Substitution trials on a minibinder against chromophore lyase CpcS/CpeS

The target is the chromophore lyase CpcS/CpeS from Cyanobacteriota. The binding site lies mostly on its beta strands, which present a mixture of hydrophobic and polar side chains to a helical minibinder of 71 residues.

Target sequence: MNIIEFFELSAGKWFSQRTLHNLKSGQLQAGKSNLIIDTLPQTDAKVIQLCQQHHIDPTTISEGFRLTWDGITEGNSNQQKGSAILVPIINPEHPQAGQLLQSQGTNPNQSLSGSYSFGEDEVLTIITESPNFYVEERLWYLMPNLRLRTSIVKNNTGLTQASFCSEIRMGVQ

Starting binder: MTERERELAILAGLRARPESMLSRMMGMNDDELYEFTREFARKAGYGDVSQEAFEEIFEEVRDYVRRAREQ

All structures and outcomes here are computed, with no affinity measurements behind them.

In the starting model, binder helix 3 supplies much of the interface. Its Phe40 lies against target Trp140, Leu148 and Phe164, its Phe36 against target Leu142, and its Ala44 against target Thr150. Binder Lys43 rests on target Val123 and Trp140 and forms a backbone hydrogen bond to target Arg138. Elsewhere, binder Met21 in helix 2 touches target Leu142 and Leu146, and binder Pro18, in a loop, touches target Ser166. Each trial modifies the best design so far, the incumbent, and is compared with it.

1. Within the binder, the P18L/R42Q change greatly decreases predicted affinity for the target. Before the substitutions, binder Pro18 sits against target Ser166, while binder Arg42 in helix 3 only grazes target Arg138. The variant cannot be placed reliably on the target. Leucine is bulkier than proline and lacks its backbone restraint, and glutamine removes a positive charge, but this trial cannot separate those effects. The starting design remains the incumbent.

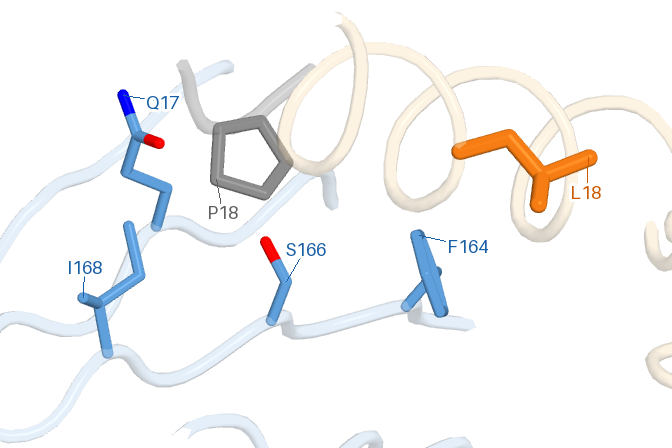
P18L near target Gln17, Phe164 and Ser166, with the variant overlaid on the earlier pose, the old side chain gray, the new one orange and target residues blue. In every panel, a dashed line is a polar contact in that particular model; the description keeps to bonds found in a majority of the models.

2. In this binder, L11P sharply reduces predicted binding. Binder Leu11, in helix 1, has no persistent target contact, yet the proline variant has no dependable binding mode. Proline lacks the amide hydrogen needed for helical hydrogen bonding, so a distorted helix 1 is a likely cause. The substitution is dropped.

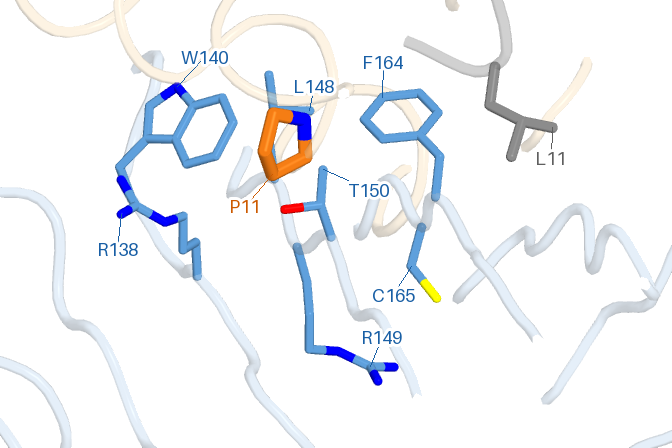
L11P overlaid on the earlier pose, with target residues including Trp140, Leu148, Thr150 and Phe164.

3. Modelled binding by the R4E/F36S variant resembles that of the incumbent. Binder position 4, in helix 1, makes no lasting target contact with either charge. Serine at binder position 36 gives up the ring's contact with target Leu142. Binder Met21 also leaves target Leu142 and Leu146, and binder Ala44 leaves target Thr150, while binder Met1 gains target Ile152. The Leu142 contacts appear dispensable, although compensation is possible. Neither substitution is kept.

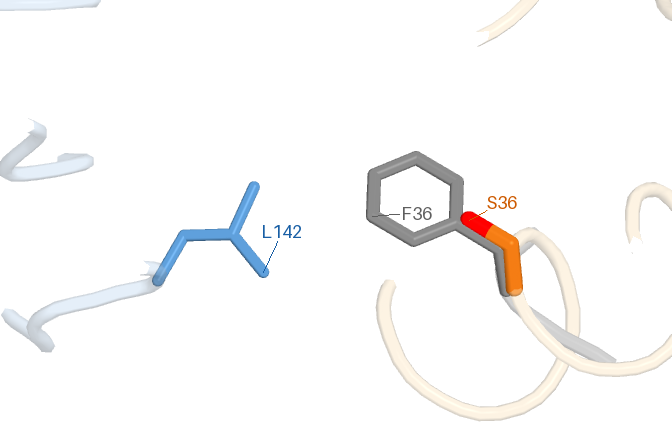
F36S beside target Leu142.

4. Adding M21F to the binder is expected to leave binding about the same. Like methionine, the phenylalanine in helix 2 meets target Leu142 and Leu146, and it also reaches target Leu148 and Phe164. This hydrophobic patch seems to accommodate either side chain, though the contacts do not explain why wider coverage brings no gain. The incumbent keeps Met21.

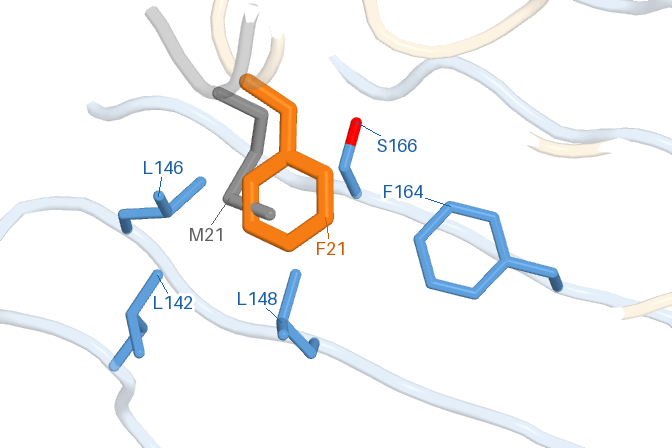
M21F with target Leu142, Leu146, Leu148, Phe164 and Ser166.

5. Introducing A44L into the binder lowers its predicted affinity by a wide margin. Binder Ala44 fits against target Thr150, whereas the leucine variant yields no trustworthy complex. Helix 3 probably approaches the strands so closely here that a methyl group fits and a larger side chain does not. The incumbent stands.

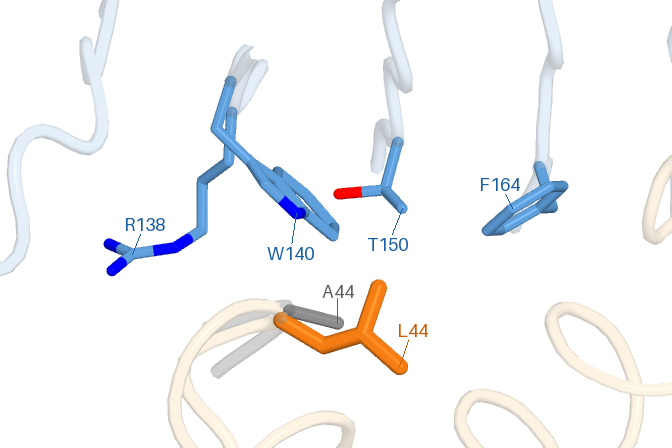
A44L with target Arg138, Trp140, Thr150 and Phe164.

6. The R42W/K43V mutant looks like a large step backward in predicted binding. Binder Arg42 only brushes target Arg138, but binder Lys43 lies along target Val123 and Trp140, with a backbone hydrogen bond to Arg138. The variant's placement is uncertain. Valine lacks lysine's reach and suits a helix less well, which could matter, but the bulky tryptophan could also be responsible. Both substitutions are discarded.

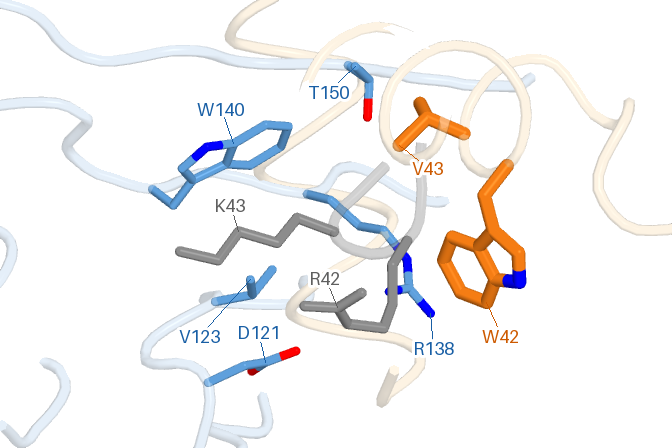
R42W/K43V overlaid on the earlier pose, near target Asp121, Val123, Arg138 and Trp140.

7. Within the binder, the F40T/A44W change severely decreases computed affinity. In the incumbent, binder Phe40 nestles among target Trp140, Leu148 and Phe164, and binder Ala44 meets target Thr150. No reliable arrangement emerges for the variant. Threonine would cover much less of the hydrophobic patch, and tryptophan probably crowds the spot that failed to take leucine. Since enlarging position 44 could account for the loss alone, the cost of F40T is unknown. The pair is rejected.

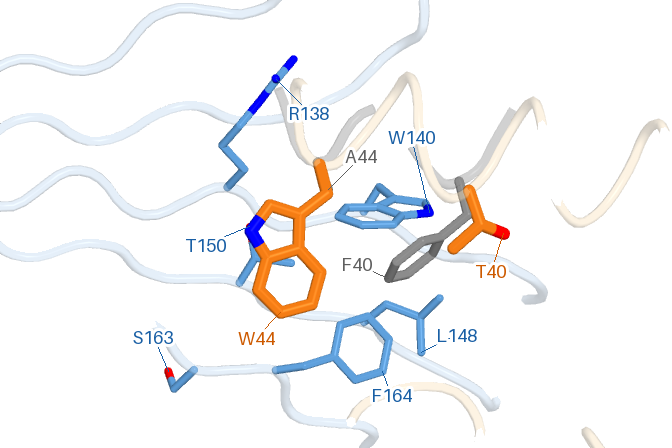
F40T/A44W with target residues including Trp140, Leu148, Thr150 and Phe164.

8. In this binder, G45Y reduces predicted binding. Binder Gly45, in the loop after helix 3, has only marginal contact with target Arg138, while Tyr45 forms a backbone hydrogen bond to it. Binder Met1, Ala44 and Tyr46 also gain contacts with target Ile152, Trp140 and Glu136, respectively. These additions do not explain the decline; perhaps the turn needs a backbone shape that glycine adopts more easily. Gly45 stays in the binder.

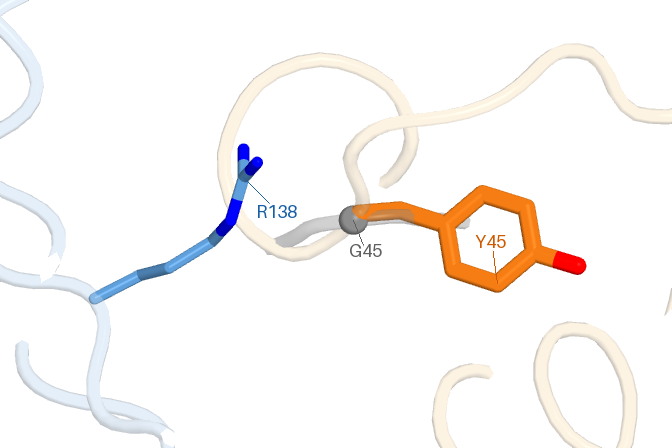
G45Y beside target Arg138.

9. Predicted binding by the L8R/R15V variant surpasses that of the incumbent. Both positions lie in binder helix 1. Leu8 has no regular target partner, whereas Arg8 reaches Leu23 in a target loop, plausibly using the hydrocarbon part of its long side chain. Binder position 15 shows no consistent contact as either arginine or valine in this comparison. The new contact may help, but neither substitution can be credited alone. L8R/R15V becomes the incumbent.

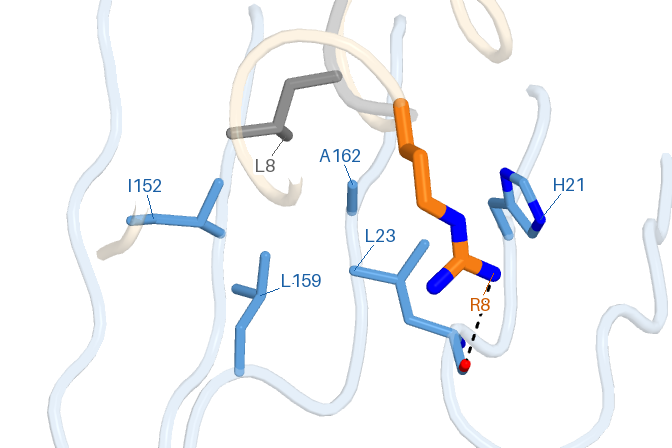
L8R with target His21, Leu23, Ile152, Leu159 and Ala162.

10. Adding A44F to the binder is predicted to make binding much weaker. The close fit of binder Ala44 against target Thr150 gives way to a complex with no well-defined geometry. Leucine and phenylalanine each produce this result alone, and the tryptophan variant agrees, which suggests a limit on size for aliphatic and aromatic groups alike. The incumbent retains Ala44.

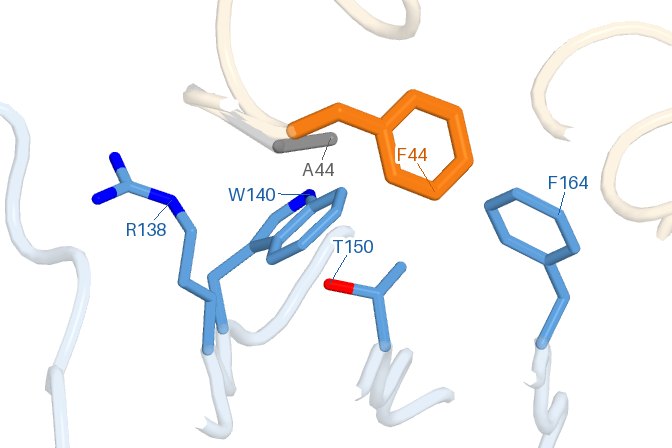
A44F with target Arg138, Trp140, Thr150 and Phe164.

11. Introducing P18N into the binder greatly raises its predicted affinity. In the incumbent, binder Pro18 leans on target Gln17, Phe164 and Ser166. Asn18 keeps the Phe164 contact and hydrogen bonds to Ser166 and the backbone of Gln17. The binder also shifts: its Glu7 gains a salt bridge with target Lys154, its Leu11 meets target Thr150, and its Leu14 forms a backbone hydrogen bond to target Thr19. Binder Met1 and Glu5 leave target Leu159, and binder Ala12 leaves target His21. Asparagine's amide can both donate and accept hydrogen bonds, which probably suits this polar patch and helps reseat helix 1. P18N joins L8R/R15V in the incumbent.

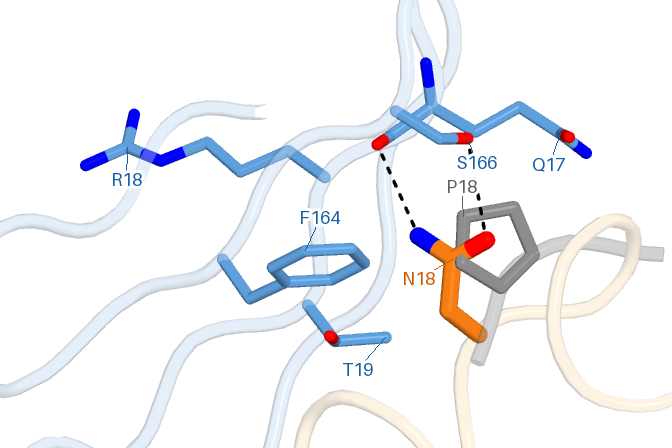
P18N with target Gln17, Arg18, Thr19, Phe164 and Ser166.

12. In the predictions, the F36A mutant looks like a wash. Shortening this helix 3 side chain removes its contact with target Leu142, while binder Met21 picks up target Leu148. Together with the serine variant in trial 3, this suggests that the ring contributes little despite lying at the interface. The incumbent is unchanged.

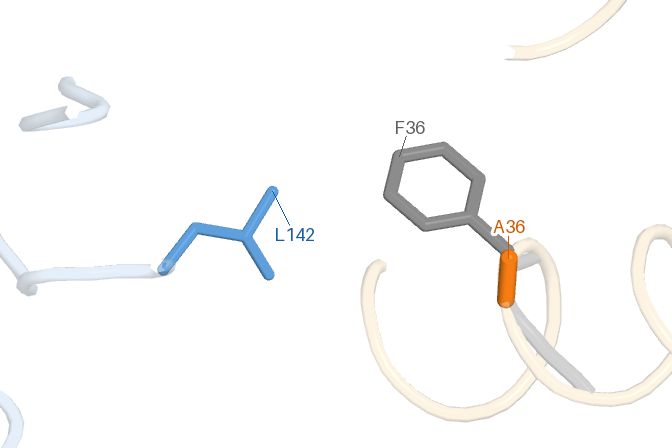
F36A beside target Leu142.

13. Within the binder, the M25W change decreases modelled affinity. Neither methionine nor tryptophan at this helix 2 position holds a contact with the target, so the interface offers no explanation. The large indole may disturb the binder's own packing. The substitution is not carried forward.

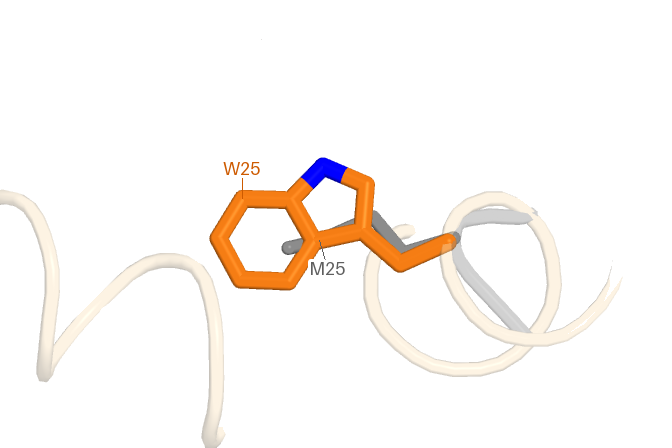
M25W, with no target residue near enough to be drawn.

14. In this binder, N18L strongly reduces predicted binding. Binder Asn18 hydrogen bonds to target Gln17 and Ser166 and touches Phe164, but Leu18 maintains none of these contacts. The binder moves, and its Glu7, Leu11 and Leu14 lose the interactions gained in trial 11. Binder Arg17 now hydrogen bonds to target Thr19, and binder Met21 and Phe40 reach target Leu142 and Leu148, respectively, without making up the loss. Leucine is close to asparagine in size, so the benefit of Asn18 likely comes from its polar amide and not merely from removing proline. The incumbent keeps Asn18.

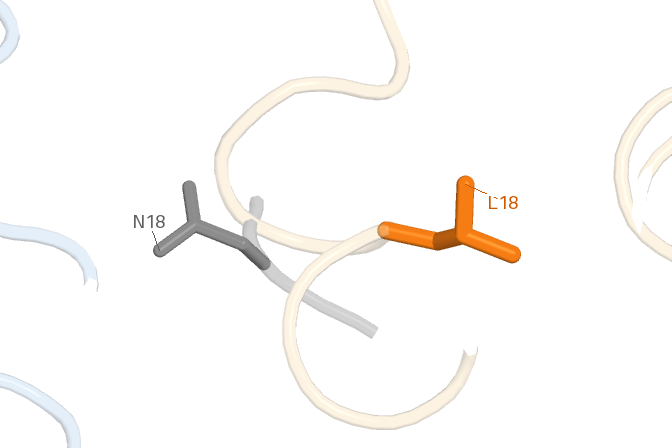
N18L, with the old binder overlaid on the new pose and no target residue near enough to be drawn.

15. Computed binding by the S20E/M26K variant resembles that of the incumbent. Binder Ser20, in helix 2, hydrogen bonds to target Gln17 and Ser166, whereas Glu20 simply rests against Ser166. Binder position 26, in the same helix, has no stable target contact before or after. Binder Glu19 loses its hydrogen bond to target Gln17, and binder Met21 gains target Leu148. The serine's hydrogen bonds thus seem less important than those of binder Asn18, unless other changes offset their loss. Neither substitution is adopted.

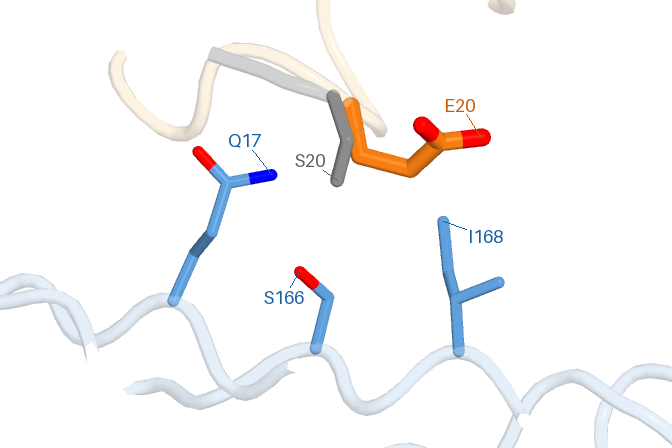
S20E with target Gln17, Ser166 and Ile168.

The best design overall is L8R/R15V/P18N, from trial 11. It is predicted to bind far better than the starting design, and its interface is modelled with confidence.

Final binder: MTERERERAILAGLVARNESMLSRMMGMNDDELYEFTREFARKAGYGDVSQEAFEEIFEEVRDYVRRAREQ

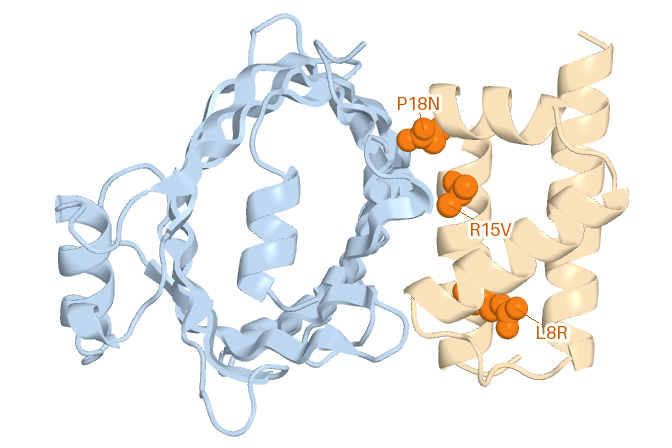
The final complex, with the target pale blue, the binder pale orange and the side chains changed by L8R/R15V/P18N as orange spheres.

The predictions favor a binder that covers the target's hydrophobic strand surface and hydrogen bonds to the polar residues beside it. The clearest preference is for asparagine at binder position 18, facing target Gln17 and Ser166. In helix 3 they favor a small residue at position 44, where alanine ends up with a backbone hydrogen bond to target Arg138. The best model also keeps aromatic binder Phe40 against target Trp140, Thr150 and Phe164, and the long binder Lys43 across target Val123 and Trp140, hydrogen bonded to the backbone of target Asp121. Neither of those positions is tested alone.

Along binder helix 1, the favored arrangement has acidic Glu3 and Glu7 pairing with target Lys154, and hydrophobic Leu11, Leu14 and Val15 lying on target Thr150, the Thr19 to His21 stretch and Phe164, respectively. Binder Arg8 and Val15 are supported as a pair. Binder positions 20, 21 and 36 tolerate the replacements tried. The predictions argue against bulk at binder position 44, leucine at 18, proline within helix 1, tyrosine at the loop position 45 and tryptophan at 25, and against assuming that extra contacts mean tighter binding.